Designing a minibinder against an SRPBCC family protein

The target, an SRPBCC family protein from Actinomycetota: MAGGAVDFAVPAEAAYDFLVDPTQRPRWQSSLRAVELRDGWEPGDPVEAGLRWVDVTWPGLRPRMTLTRAERPGLWAESGEWGAFSADLTLTFTPRAAGCRVLADFEVRAAGRWSPLGRVATVAGVRPVLADLRRAARILGAA

The starting binder: EDYIEDIIKAFKKAIKEIAGDDEDLDDIVEALEYMIEQMKETYSKEEVVEIAEKIYEIIKEIKEQ

The binder has 65 residues, so higher numbers belong to the target; target residues with lower numbers are labelled as such. The site is largely nonpolar. Binder helix 2 lies against F85, W114 and the target's S31, T57, P59 and L61, while helix 3 covers P116, L117 and V120. The loop between these helices meets A124 and R127. All structures and outcomes here are computed rather than measured, and reflect how a model rates each predicted interface. Each mutant is made from the best design so far, the incumbent, and compared with it.

1. What follows from changing L to F at position 32 and Y to I at position 43?

Result: The mutant is predicted to bind far worse. In the incumbent, L32 rests on F85, and loop residue Y43 hydrogen-bonds to the backbone of V123 and A124. The mutant cannot be placed reliably, so crowding at 32 and loss of the ring at 43 are only possible causes.

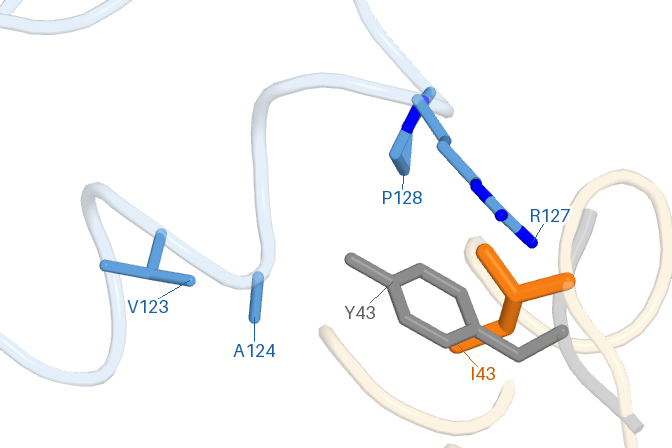
Y to I at position 43 near target V123, A124 and R127, with the old side chain gray, the new one orange and target residues blue. Throughout, dashed lines are the polar contacts of just the one model drawn; the description keeps to bonds found in a majority of the models.

2. How do I to V at position 28 and Y to F at position 34 fare?

Result: The pair is predicted to be neutral, and the incumbent stays. In helix 2, the shorter V28 leaves A84 but keeps F85 and W114. F34 retains the ring's packing without the hydrogen bond to target S31, which suggests that bond is dispensable.

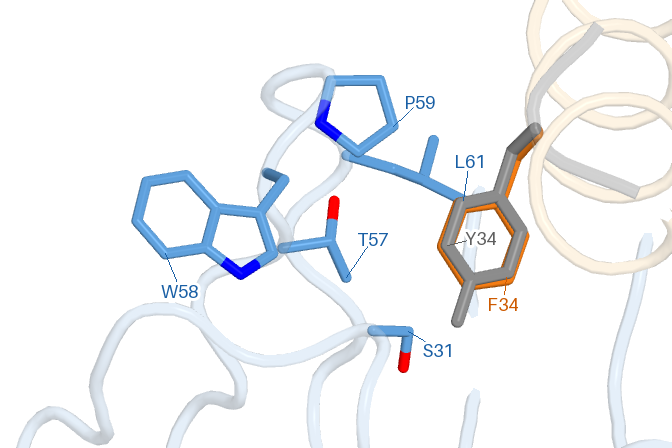
Y to F at position 34, with target S31, T57, P59 and L61.

3. What about D to Q at position 22 with I to E at position 62?

Result: The modelled interaction gets much weaker. Loop residue 22 loses its salt bridge to R113. E62 still lies against R113 and W114, but puts a charge where a hydrocarbon met the tryptophan. Either change could be responsible.

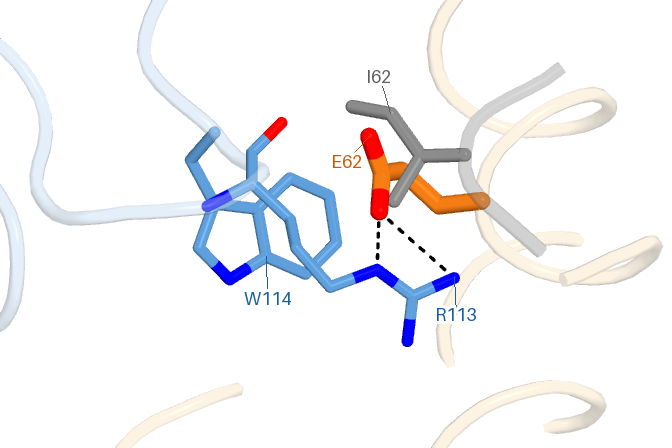
I to E at position 62, with target R113 and W114.

4. What comes of I to L at position 28, Q to N at 38, Y to A at 43 and I to T at 55?

Result: The calculation strongly disfavors this mutant. It yields no trustworthy complex, so the new contacts are unknown. Alanine removes the ring that covered A124 and R127, and threonine makes the partner of V120 more polar; both are plausible costs.

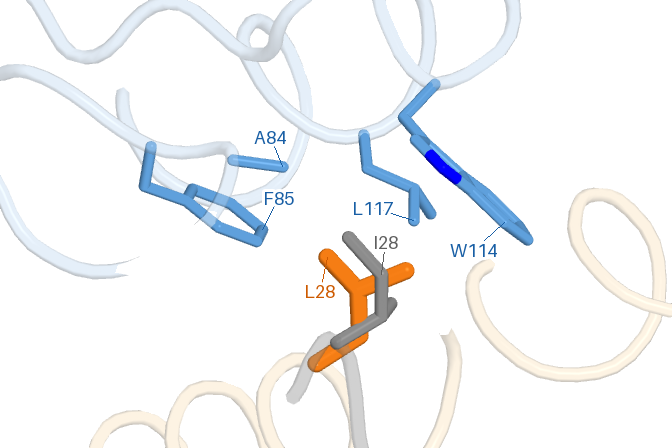
I to L at position 28, with target A84, F85 and W114.

5. What is the effect of E to D at position 47 and I to L at position 51?

Result: This is expected to be a weaker binder. In helix 3, L51 settles against V120, but D47 only grazes R127. Aspartate, one carbon shorter than glutamate, seems unable to maintain the salt bridge, and that may outweigh the added packing.

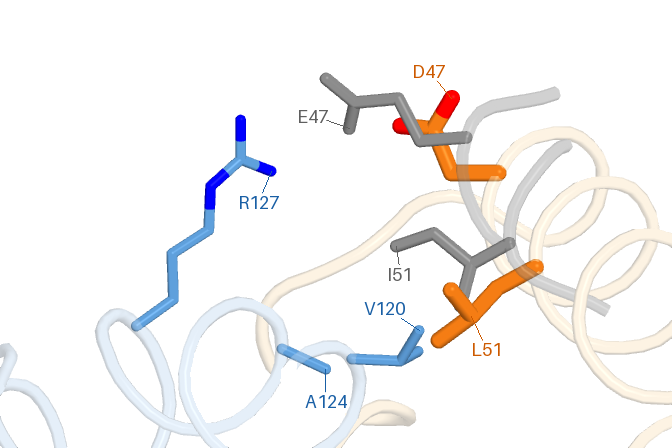
I to L at position 51 and E to D at 47, with target V120, A124 and R127.

6. How does the design respond to Y to H at position 34, Y to F at 43, E to D at 47 and I to V at 62?

Result: Predicted binding is far worse. H34 loses target S31, F43 cannot hydrogen-bond to the target backbone, and D47 again lacks the salt bridge. V62 keeps its neighbors. The polar losses may add up, but none is isolated.

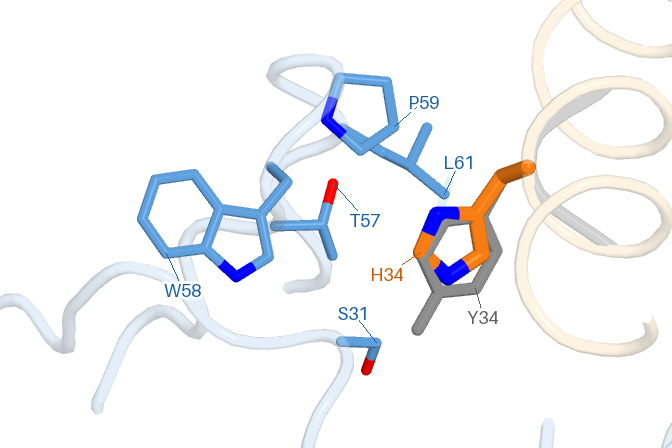
Y to H at position 34, with target S31, T57, P59 and L61.

7. What happens with Y to V at position 43 and I to M at position 51?

Result: The pair is predicted to be strongly deleterious. M51 reaches V120 and A124, but V43 retains only R127, and the backbone hydrogen bond from T42 to R127 disappears. Valine may be too small to keep the loop seated.

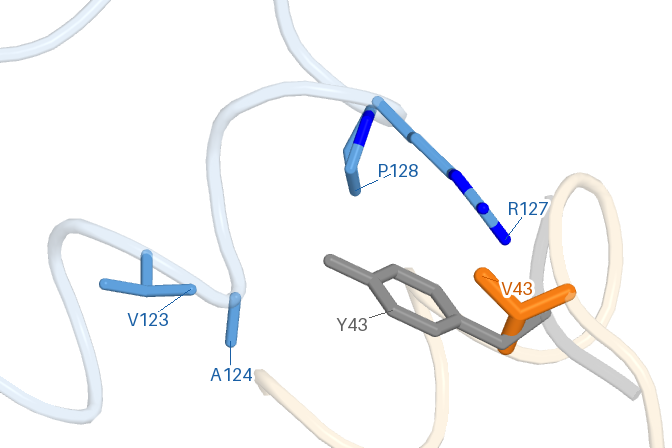
Y to V at position 43, with target V123, A124 and R127.

8. And with D to S at position 22 and Y to L at position 43?

Result: A much weaker binder is expected. S22 lets go of R113, and L43 touches only R127. The binder shifts, parting L25 from W114 and I28 from F85. Leucine appears to be a poor substitute for the ring, although S22 may contribute.

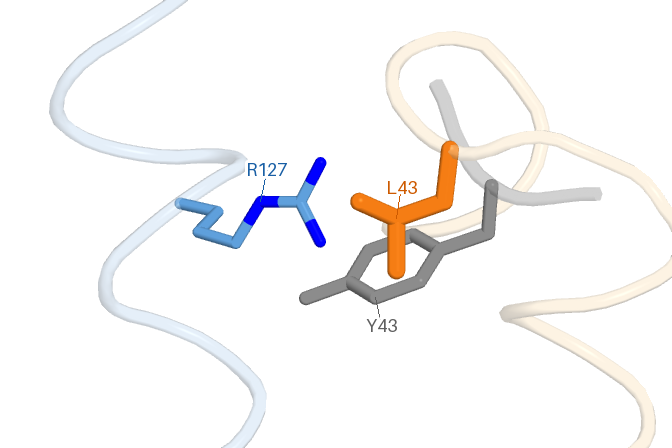
Y to L at position 43 beside target R127, with the old binder laid onto the new pose.

9. What do D to M at position 24, M to W at 35, Q to T at 38 and T to V at 42 do?

Result: The modelled interaction gets weaker. M24 gains packing against A84 and W114, and V42 adds P128, but W35 loses A124 and T38 withdraws from target S31. Tryptophan may be too bulky here, though the changes cannot be separated.

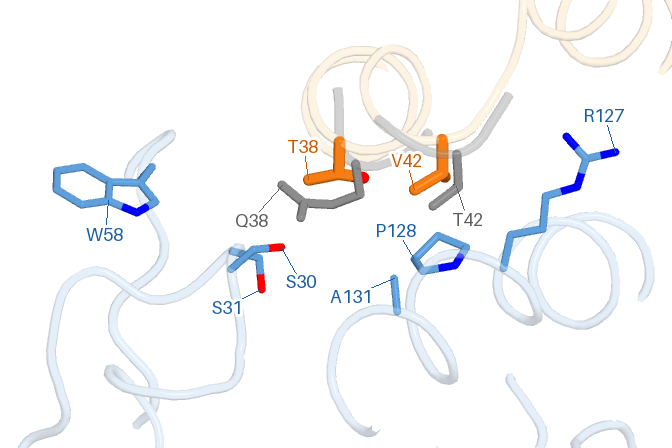
T to V at position 42 and Q to T at 38, with target S31, R127 and P128.

10. How do A to W at position 31 and T to Y at position 42 compare with the incumbent?

Result: Predicted binding is about the same, so neither is kept. W31 extends beyond F85 to W82, V108 and A121. Y42 adds P128, A131 and a hydrogen bond to target S30. These contacts do not explain the absence of a gain.

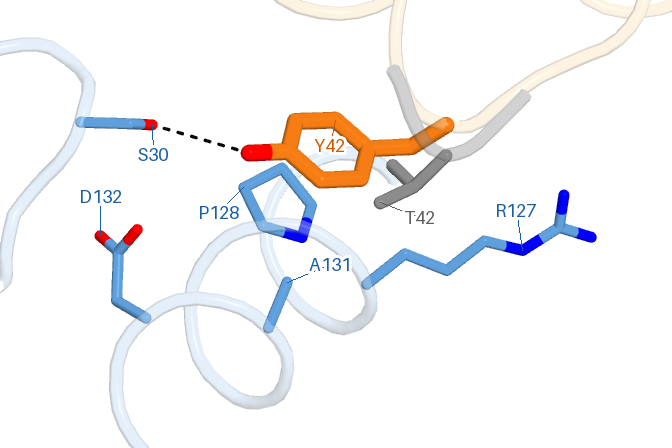
T to Y at position 42, with target S30, R127, P128 and A131.

11. What follows from M to A at position 39 and I to L at position 62?

Result: The mutant is disfavored by the calculation. A39 no longer reaches A124, and L62 keeps W114 but loses R113. Thinner packing at either site is a likely cause.

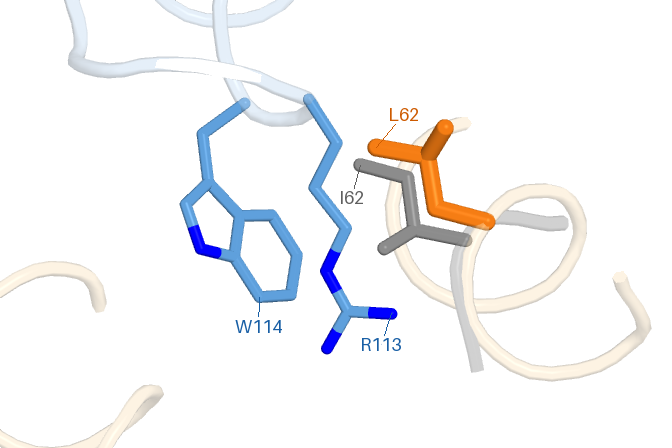
I to L at position 62, with target R113 and W114.

12. What about L to Y at position 25 with E to M at position 37?

Result: The modelled interaction is essentially unchanged, and the incumbent remains. Position 25 gives up W114, which binder I15 now touches, while M37 finds target P59. Gains and losses may cancel.

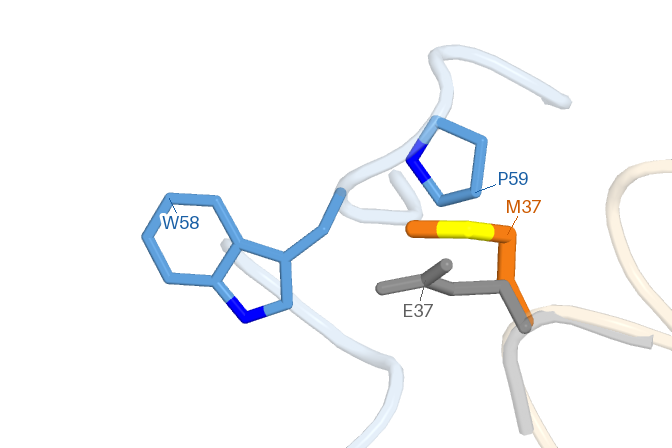
E to M at position 37, with target W58 and P59.

13. How do M to F at position 35 and Q to F at position 38 fare?

Result: They are predicted to be neutral and are not carried forward. Both rings preserve the earlier packing, with F35 adding G125 and F38 adding P128. Y43 loses its hydrogen bond to V123. This stretch of helix 2 seems to tolerate extra bulk.

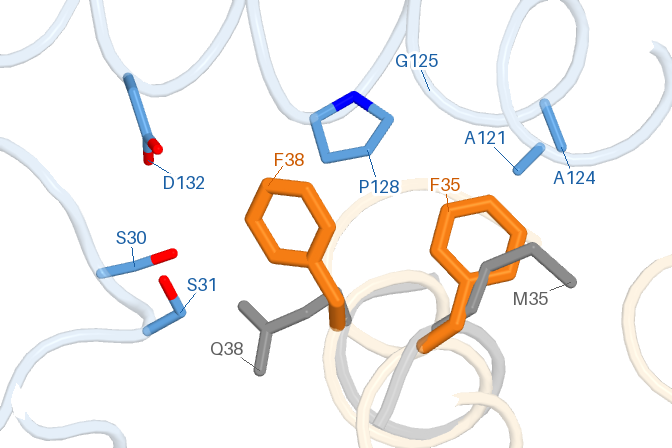
Q to F at position 38 and M to F at 35, with target S31, A121, G125 and P128.

14. What is the effect of M to L at position 35 and T to V at position 42?

Result: The calculation shows no clear preference, leaving the incumbent in place. L35 covers A121 and A124 as methionine does. V42 adds P128 and keeps the hydrogen bond to R127, which uses the binder's backbone and so needs no threonine hydroxyl.

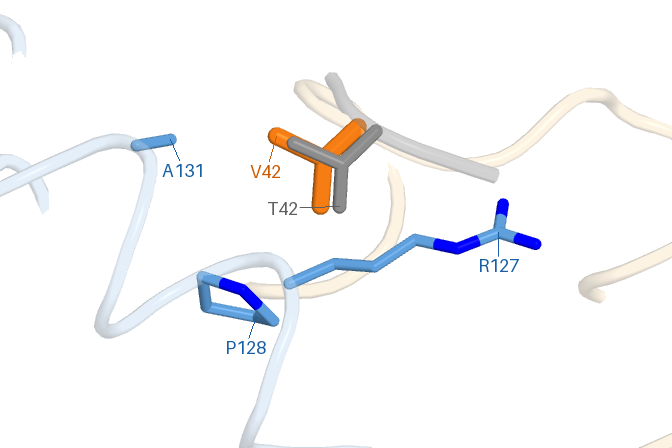
T to V at position 42, with target R127, P128 and A131.

15. What happens with Y to F at position 43 and I to Y at position 55?

Result: The mutant is predicted to bind better and becomes the incumbent. F43 loses its hydrogen bonds but stays on A124 and R127 and adds P128. Where I55 meets only V120, Y55 spans L117, V120 and A121. This broader coverage plausibly drives the gain, though neither change is tested alone. The salt bridge from D22 to R113 is lost, so it appears inessential.

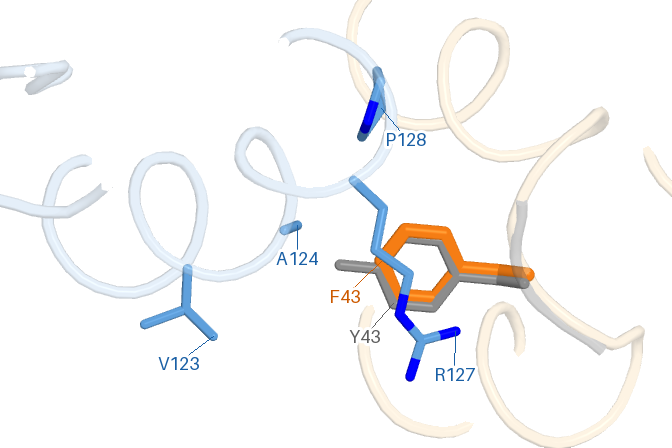
Y to F at position 43, with target A124, R127 and P128.

16. What comes of L to F at position 32, K to P at 54, I to T at 62 and Q to A at 65?

Result: The set is predicted to be strongly deleterious. No dependable binding arrangement emerges. Proline may disrupt helix 3 where K54 meets V120, F32 may crowd F85 and L117, and polar T62 may suit W114 poorly.

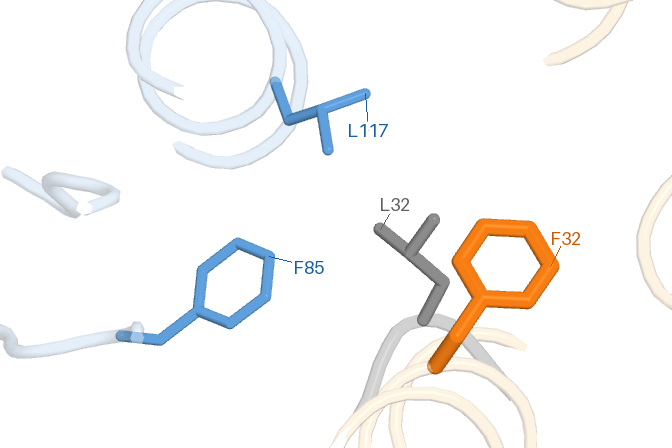
L to F at position 32 near target F85 and L117, with the mutant laid onto the earlier design's pose.

17. What do E to D at position 30, E to H at 33, E to F at 37 and F to Y at 43 do?

Result: The modelled interaction gets stronger, and all these changes join Y55 in a new incumbent. The replaced glutamates have no lasting contact with the target. Now H33 meets target P59, F37 covers target S31, W58 and P59, and D30 just brushes target L61. Y43 regains its hydrogen bond to A124, and Y34 trades target P59 for target P63 and W82. Rings probably suit this largely nonpolar patch better than carboxylates, but the restored hydroxyl may also help.

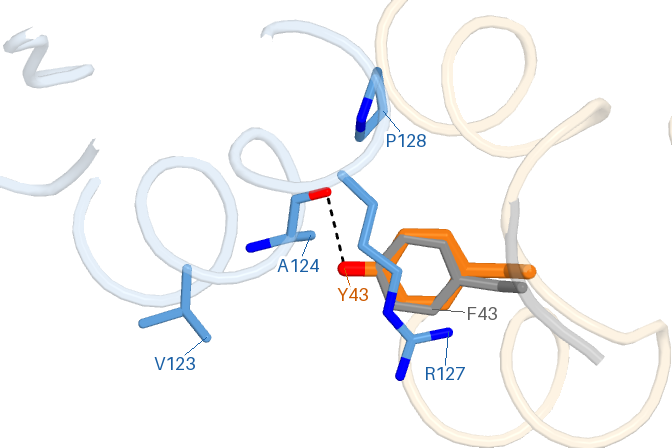
F to Y at position 43, with target A124, R127 and P128.

18. How does the design respond to F to L at position 37, Y to M at 43, V to I at 49 and E to Q at 53?

Result: It is expected to be a much weaker binder. L37 retains only target P59, and M43 only R127. Positions 49 and 53 stay off the interface, so the lost rings are the likelier cause.

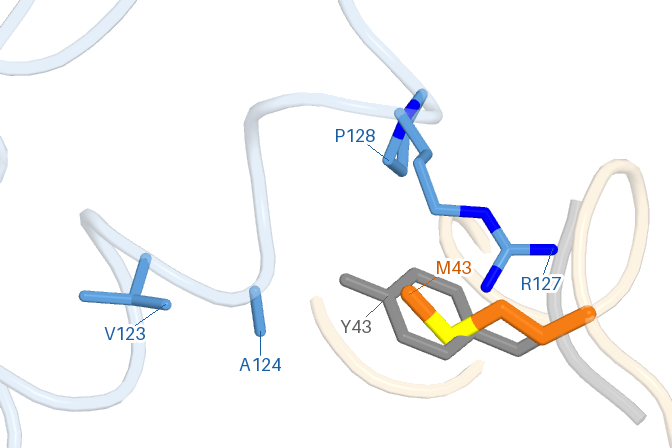
Y to M at position 43, with target A124, R127 and P128.

19. What about I to V at position 15 with M to L at position 35?

Result: The pair is predicted to be neutral and is not kept. Position 15, in helix 1, has no stable target contact before or after. L35 keeps F85 and exchanges A121 for W82, apparently an even trade.

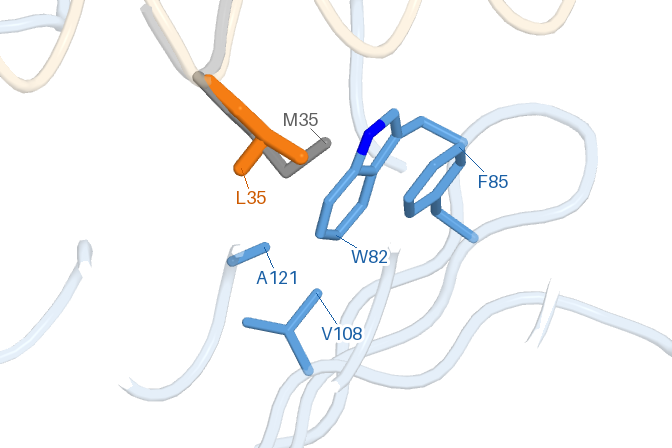
M to L at position 35, with target W82, F85 and A121.

The best design is mutant 17, which is predicted to bind far better than the start: EDYIEDIIKAFKKAIKEIAGDDEDLDDIVDALHYMIFQMKETYSKEEVVEIAEKYYEIIKEIKEQ

It carries D30, H33, F37 and Y55, with the original tyrosine restored at position 43.

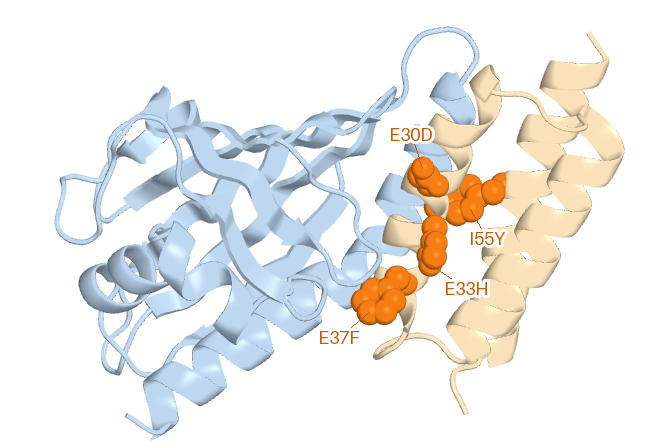
The whole final complex, with the target pale blue, the binder pale orange and side chains that differ from the start as orange spheres.

The predictions favor an aromatic ring at binder position 43, against A124, R127 and P128, and glutamate at 47, long enough to pair with R127. They favor tyrosine at 55 across L117, V120 and A121, and rings at 33, 34 and 37 over the target segment from T57 to P63. Nonpolar residues at 28, 35, 39, 58 and 62 cover F85, W114 and the adjoining target helix. Positions 35 and 42 allow some variety, and extra contacts alone do not ensure a predicted gain.

Because changes always come in groups, each preference is an inference. The calculation disfavors every mutant with a nonaromatic residue at 43, aspartate at 47, phenylalanine at 32 or a replacement for isoleucine at 62. These are the changes to avoid, probably along with proline inside helix 3.